Student: The target is a bacterial Dabb family protein: MFTHVVLFWLKPGTPESARLALESDCTNLLGQIPGLKLISVGRPAMTPRDVVDNSYDIGLCTAFESSEGHDVYQKHPLHLDFISRNKAHWDRVRVVDFK

The starting nanobody, numbered sequentially, is: EVQLLESGGGLVQPGGSLRLSCAASGFTFSSHFMSWVRQAPGKGPEWVSGINGDGDRTYYADSVQGRFTISRDNSKNTLYLQMNSLRAEDTAVYYCARRERYREGGSTIVKGEPSRGQGTLVTVSS

Predicted structure:
Amino acid sequence: MFTHVVLFWLKPGTPESARLALESDCTNLLGQIPGLKLISVGRPAMTPRDVVDNSYDIGLCTAFESSEGHDVYQKHPLHLDFISRNKAHWDRVRVVDFK
Amino acid sequence: EVQLLESGGGLVQPGGSLRLSCAASGFTFSSHFMSWVRQAPGKGPEWVSGINGDGDRTYYADSVQGRFTISRDNSKNTLYLQMNSLRAEDTAVYYCARRERYREGGSTIVKGEPSRGQGTLVTVSS
């Protein structure tokens, strides 16, 4: 299993409508890509422990059978449209991949 | 019960055209992203094209971009694939497919394999 986690920090002043669109596009576009075993999108749970990073705006977790599935996902037309529709709002992006 | 029934396949010469149809029932068709997937003999499935529920956004694999057009008629619960400028490498069984979404713990989750029909055979041969 290849797990791909992305944290998005949005630019100051990004409206709630853009935040909702990012969440929706994760499931409506990215979630339709073949080879994807799981996709989950949400906001910080606000767990109060010191080690928890609650500073991001939107969290995305995806899972694939293997790294080949992740490679297909990255190049997919749906992924390209997801980037095109949302990238203007991103201030910082952090990615964690593990298997 | 979800049912997807593909039709319109057949034998065609290179450079020819076919229009595939997929009749859908057992779910709210207009609320689902729909895809065409094909499987050539001895090969794994290849995603070909997709369309959102409203039909205003369409997506294509590089191998078919500019030659194939996906469309839907939500009043007839039907998905279409217009295939032009057909090539030998387009020979495959073509399936329409959909994928379910769930909500779980306040998050929206997509998991599991897409549903698809029995397929329709397209053969491109001289």
């Amino acid at each position: 299993m290849f797990t791909h986690v992305v944290l998005f920090w949005l630019k100051p002043g990004t409206p709630e409508s853009a935040r909702l669109a990012l969440e929706s596009d994760c499931t409506n576009l990215l979630g339709q890509i073949p080879g994807l075993k799981l996709i989950s999108v949400g906001r910080p749970a606000m767990t109060p422990r010191d080690v928890v990073d609650n500073s991001y705006d939107i969290g995305l977790c995806t899972a694939f059978e293997s790294s080949e599935g992740h490679d297909v996902y990255q190049k997919h037309p749906l992924h390209l449209d997801f980037i095109s529709r949302n990238k203007a709002h991103w201030d910082r992006v952090r990615v964690v991949d593990f298997k | 019960e979800v049912q997807l029934l593909e039709s319109g396949g057949g034998l065609v010469q290179p450079g020819g055209s076919l229009r595939l149809s997929c009749a859908a029932s057992g779910f709210t068709f207009s609320s689902h992203f729909m895809s065409w997937v094909r499987q050539a003999p001895g090969k794994g499935p290849e995603w070909v094209s997709g369309i959102n529920g409203d039909g205003d956004r369409t997506y294509y694999a590089d191998s078919v971009q500019g030659r194939f057009t996906i469309s839907r008629d939500n009043s007839k619960n039907t998905l279409y694939l217009q295939m032009n400028s057909l090539r030998a490498e387009d020979t495959a069984v073509y399936y329409c497919a959909r994928r379910e979404r769930y909500r779980e713990g306040g998050s929206t989750i997509v998991k599991g394999e897409p549903s698809r029909g029995q397929g329709t055979l397209v053969t491109v041969s001289s």

Tutor: All structures and binding effects here are computed, and it would take experiments to confirm them.

Student: What does the binder mutation R99K do?

Tutor: R99, in CDR3, hydrogen-bonds to the backbone of target G31 and L36. Lysine is predicted to leave binding about the same, so the starting design remains the reference. K99 keeps the G31 bond, trades L36 for target I33 and lies against target Q32. Either positive side chain seems able to satisfy this stretch of backbone.

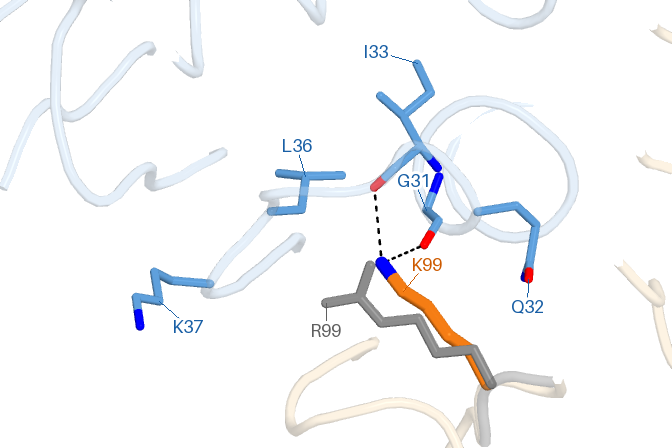
R99K near target G31, Q32, I33 and L36, with the old side chain gray, the new one orange and target residues blue. The close-ups each come from a single predicted structure, whose polar contacts are dashed; the discussion ignores those that don't recur across predictions.

Student: What about F33Y, in CDR1?

Tutor: The binder's F33 rests against target Q32 and L78. Tyrosine is predicted to impair binding. Its ring keeps both partners, but contacts with target T27, L29 and R85 disappear elsewhere, so accommodating the hydroxyl may shift the binder.

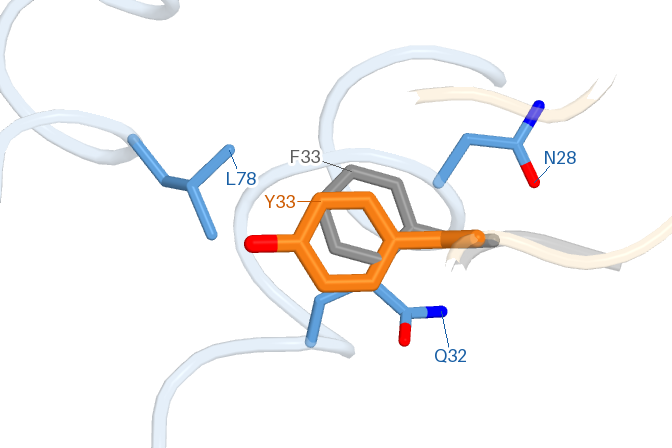
F33Y beside target N28, Q32 and L78.

Student: And Y59F, in CDR2?

Tutor: Y59 touches target L29, P77, L78 and D81, and hydrogen-bonds to D81. This mutation is predicted to impair binding. Phenylalanine loses the P77 contact and has no hydroxyl to offer D81, which probably accounts for the cost.

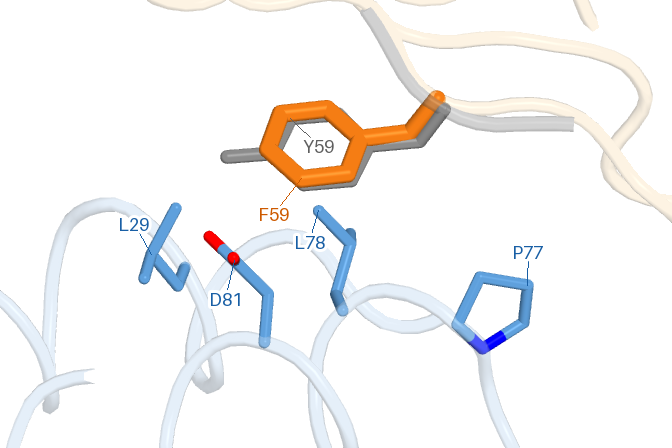
Y59F among target L29, P77, L78 and D81.

Student: How does Y59D fare?

Tutor: It removes the whole ring from that same patch, and is predicted to impair binding severely. No reliable bound arrangement emerges. A short, charged aspartate would plausibly cover the target's leucines poorly and repel its D81.

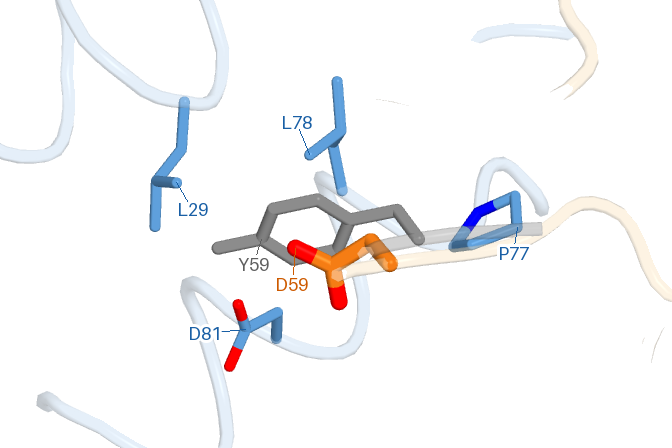
Y59D with target L29, P77, L78 and D81.

Student: What happens with K111R, in CDR3?

Tutor: K111 leans on target L38. Predicted binding is essentially unchanged, and lysine stays. Arginine makes the same contact, so one long, positive side chain apparently serves like the other.

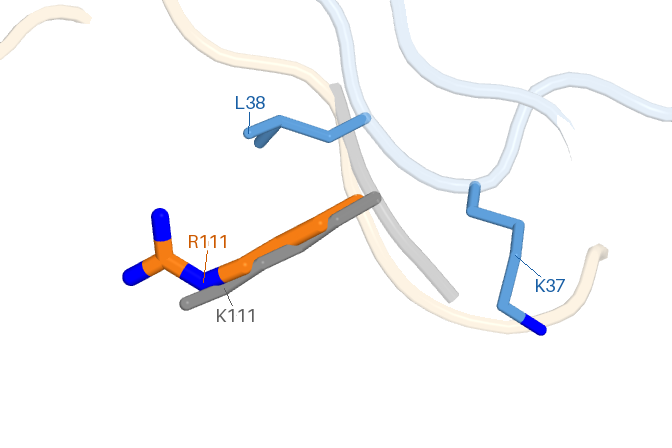
K111R next to target K37 and L38.

Student: And F33Q?

Tutor: This replaces the ring lying against target Q32 and L78. It is predicted to impair binding greatly, and the mutant's placement on the target is uncertain. A flexible, polar amide is probably a poor substitute for a flat hydrophobic face against leucine.

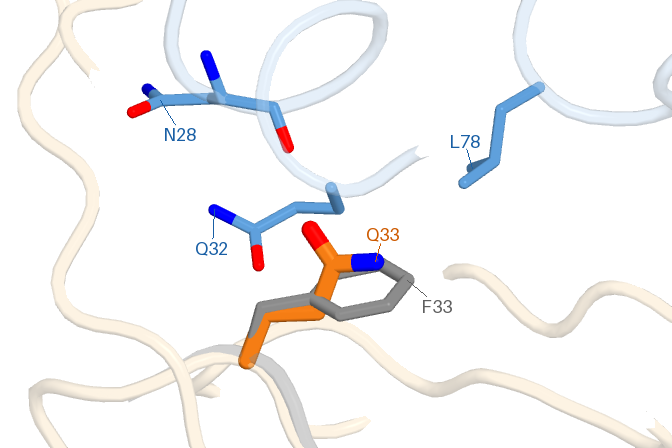
F33Q laid onto the reference's pose, with target N28, Q32 and L78.

Student: What does I109L change?

Tutor: I109, in CDR3, only grazes target L38, I39 and S40. Leucine makes no appreciable difference to predicted binding and isn't kept. It settles against S40 while binder V110 loses contact with target T27, perhaps an even trade.

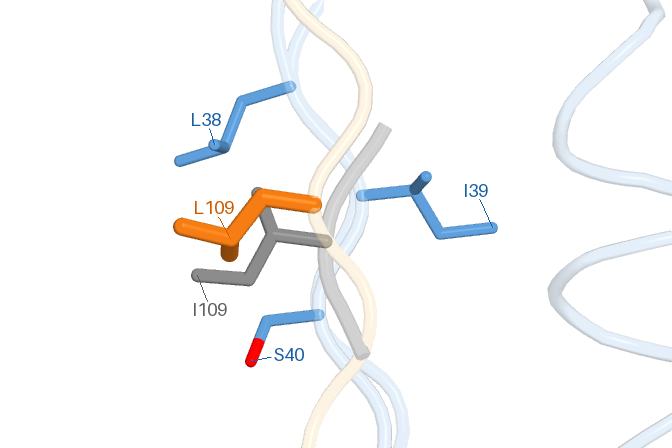
I109L alongside target L38, I39 and S40.

Student: And T108I, next door?

Tutor: T108 touches T27 on a target helix. Binding is expected to stay much as it is, so the reference stands. Isoleucine, branched near the backbone like threonine, meets the same T27 and finds no new partner, while binder V110 again loses that contact.

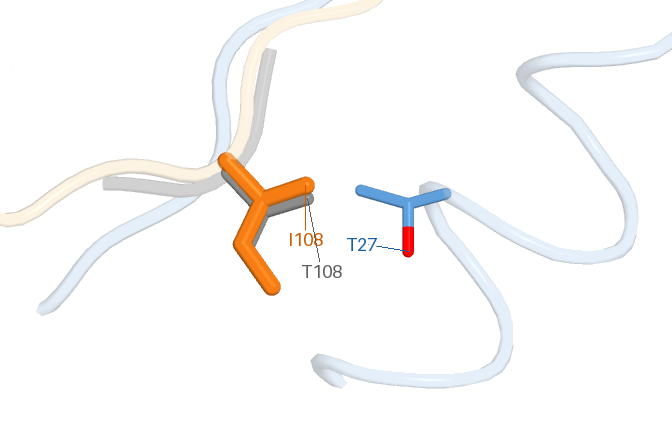
T108I beside target T27.

Student: What about T108L?

Tutor: It replaces the same threonine against target T27, and is predicted to improve binding, making this mutant the reference. L108 reaches target E23 and V41, and its backbone hydrogen-bonds to that of V41. Binder R101 also gains contact with target T27, and binder I109 with target S40. Since isoleucine brings no gain, shape probably matters more than hydrophobicity alone: branching farther out may let the loop settle along the target's strand.

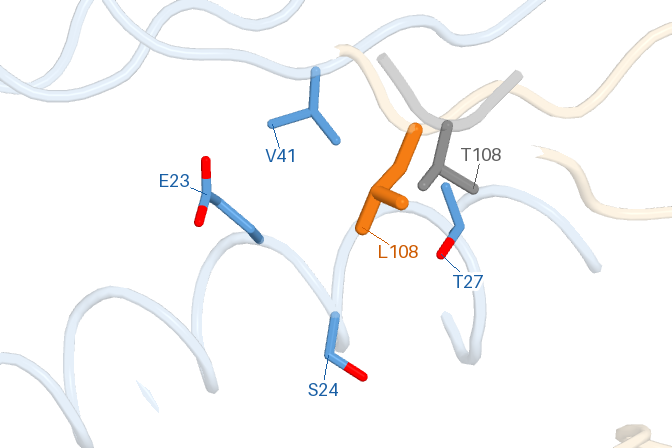
T108L with target E23, S24, T27 and V41.

Student: What does K111F do on that background?

Tutor: The lysine's partner is target L38. Phenylalanine is predicted to improve binding, and T108L/K111F becomes the reference. F111 contacts target G31, L36, K37, L38 and I39, and forms a backbone hydrogen bond with K37. The ring likely fills a largely nonpolar site between helix and strand that suits lysine and arginine less well.

The surroundings shift too. Binder S107 now hydrogen-bonds to target S40, binder L108 moves onto target L38, and binder R99 meets target Q32, while some contacts with target T27, L29 and L78 are lost.

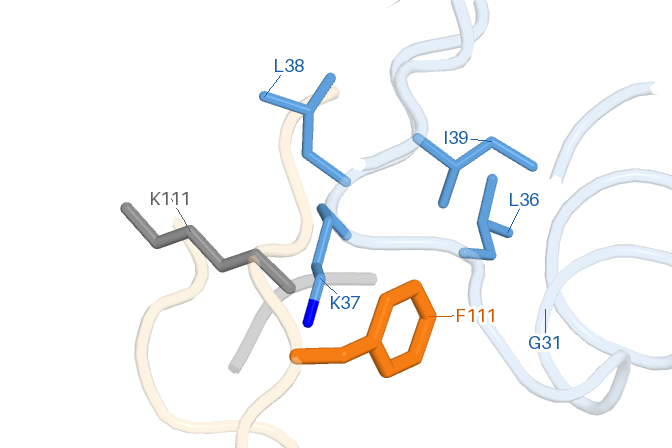
K111F among target G31, L36, K37, L38 and I39.

Student: How about R101S, also in CDR3?

Tutor: In this reference, R101 merely brushes target T27 and N28. The mutation is predicted to be roughly neutral and isn't carried forward. Serine has no lasting contact with the target, suggesting that this position now contributes little.

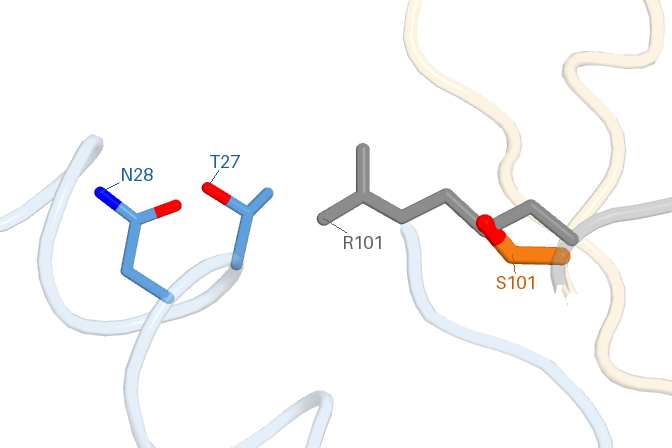
R101S near target T27 and N28.

Student: And R99Y?

Tutor: R99 bonds to the backbone of target G31 and L36 and lies against Q32. Tyrosine is predicted to impair binding sharply. It loses those interactions and touches only target P34. Backbone carbonyls welcome a flexible, positive hydrogen-bond donor, a role the rigid, neutral ring presumably can't fill.

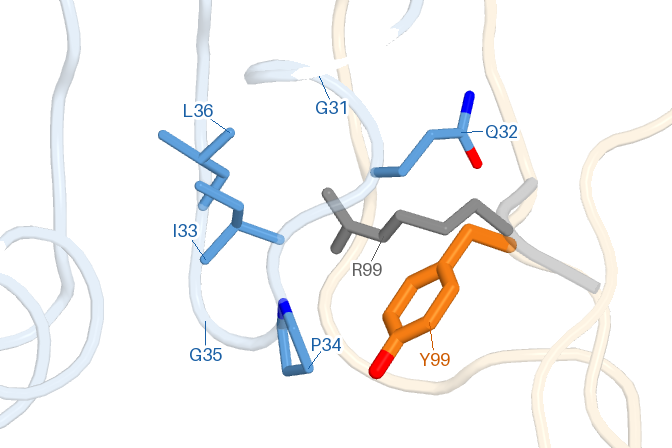
R99Y beside the target stretch from G31 to L36.

Student: What comes of F33D?

Tutor: Here the ring against target Q32 and L78 gives way to an acid. That is predicted to impair binding heavily, leaving no trustworthy model of the complex. Burying a charge against leucine is likely costly, though the glutamine mutant suggests that losing the ring is damaging even without one.

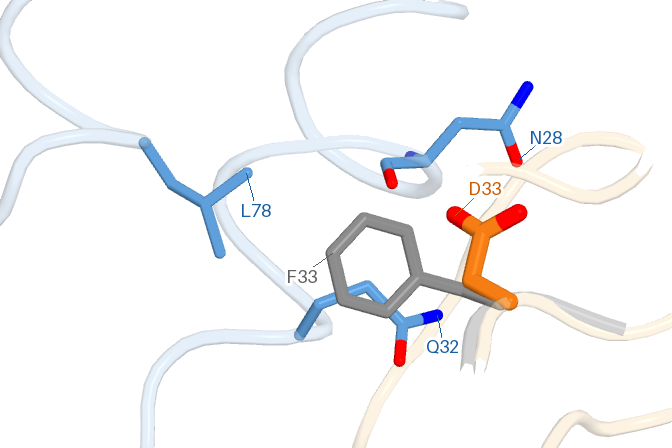
F33D laid onto the reference's pose, with target N28, Q32 and L78.

Student: What about R57Q, in CDR2?

Tutor: R57 forms a salt bridge with target D81 but also sits near the target's positive R85. Predicted binding holds about level, and arginine stays. Glutamine only skims target L29 and R85, so losing the attraction may be offset by relieving the repulsion.

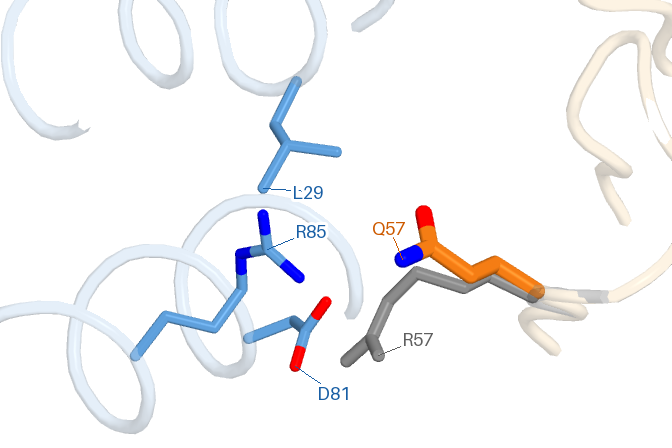
R57Q with target L29, D81 and R85.

Student: And R57V?

Tutor: Valine replaces the same arginine near target D81 and R85, and is predicted to impair binding. It makes no persistent target contact. The lost salt bridge alone can't explain this, because glutamine loses it too. Perhaps this charged neighborhood suits a longer, polar side chain better than a short, nonpolar one.

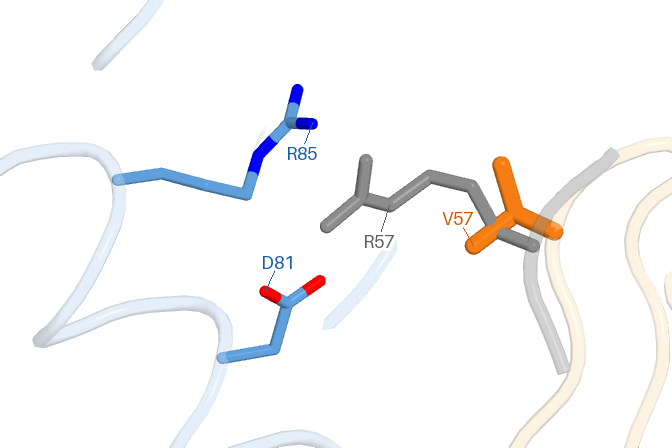
R57V near target D81 and R85.

Student: How does L108E turn out?

Tutor: L108 currently rests on target L38. Glutamate is predicted to impair binding. It still touches L38 and adds target S40, while binder S107 switches its hydrogen bond from S40 to the backbone of target V41, and binder V110 gains contact with L38. The cost may come from placing a charge against a hydrophobic side chain, where it is partly shielded from water.

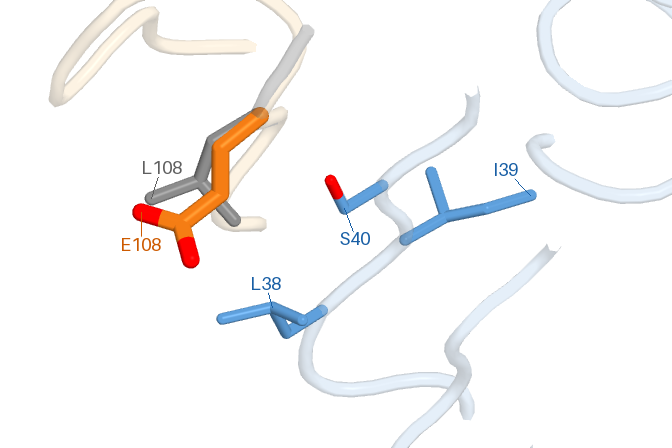
L108E alongside target L38, I39 and S40.

Student: What does Y59V do?

Tutor: Y59 now sits against target P77, L78 and D81, still hydrogen-bonding to D81. The mutation is predicted to impair binding by a wide margin. Valine keeps those neighbors, and binder W47 gains contact with L78, but the hydrogen bond is gone. Phenylalanine also lacks that bond and costs less on the starting background, so the ring's broad surface probably matters as well.

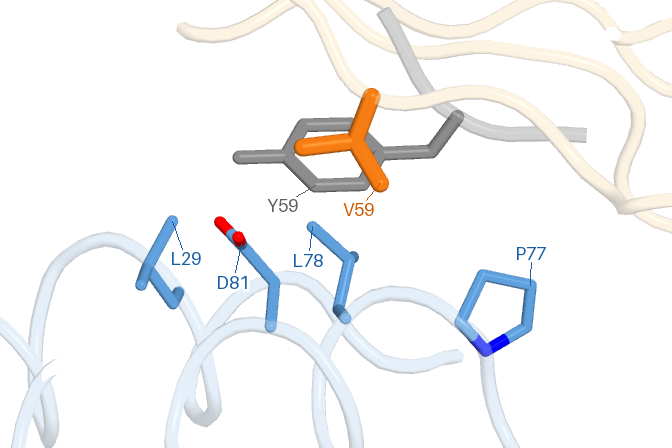
Y59V among target L29, P77, L78 and D81.

Student: And R99K on the current reference?

Tutor: R99 still bonds to the backbone of target G31 and L36 and touches Q32. Here lysine is predicted to improve binding, and it is kept. K99 bonds to the backbone of target G31 and I33 and touches Q32, while binder I109 loses a contact with target T27. Lysine makes these same contacts in the starting design, where it is neutral, so they don't explain the gain. Possibly it fits better once T108L/K111F has rearranged CDR3.

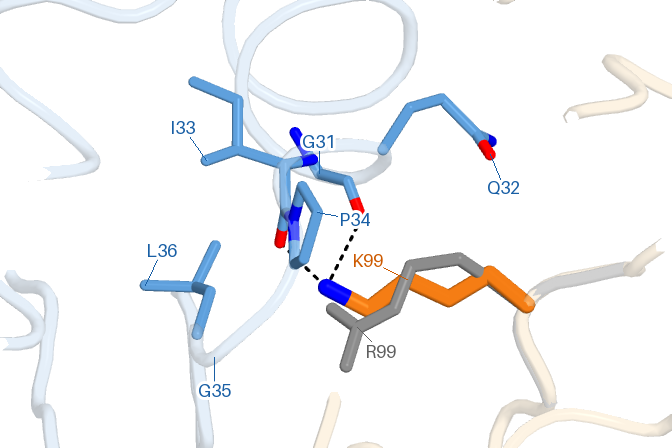
R99K on the T108L/K111F background, beside target G31 through L36.

Student: Which design is best overall?

Tutor: T108L/K111F/R99K, which is predicted to improve binding greatly over the start and has a confidently modelled interface. Its sequence is: EVQLLESGGGLVQPGGSLRLSCAASGFTFSSHFMSWVRQAPGKGPEWVSGINGDGDRTYYADSVQGRFTISRDNSKNTLYLQMNSLRAEDTAVYYCARKERYREGGSLIVFGEPSRGQGTLVTVSS

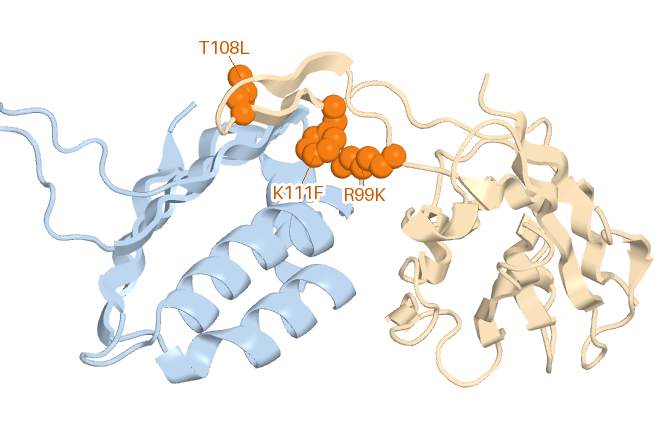
The whole final complex, with the target pale blue, the binder pale orange and the side chains that differ from the start as orange spheres.

Student: So what does this target want from a binder?

Tutor: The predictions favor aromatic rings around target L78: phenylalanine at binder position 33, and tyrosine at 59, where the hydroxyl reaches target D81. The binder's framework W47 lies against target P34, H76 and P77, though no mutant tests it.

Along the target strand from K37 to V41, they favor leucine at binder position 108 and phenylalanine at 111, supported by backbone hydrogen bonds from binder I109 and F111 and a bond from binder S107 to target S40. Binder position 99 does best with a flexible, positive donor for the backbone around target G31, preferably lysine once T108L/K111F is present. Position 57 accepts arginine or glutamine, and 101 tolerates serine.

On the binder, the predictions argue against tyrosine, glutamine or aspartate at 33, losing the hydroxyl or ring at 59, tyrosine at 99, valine at 57 and a negative charge at 108.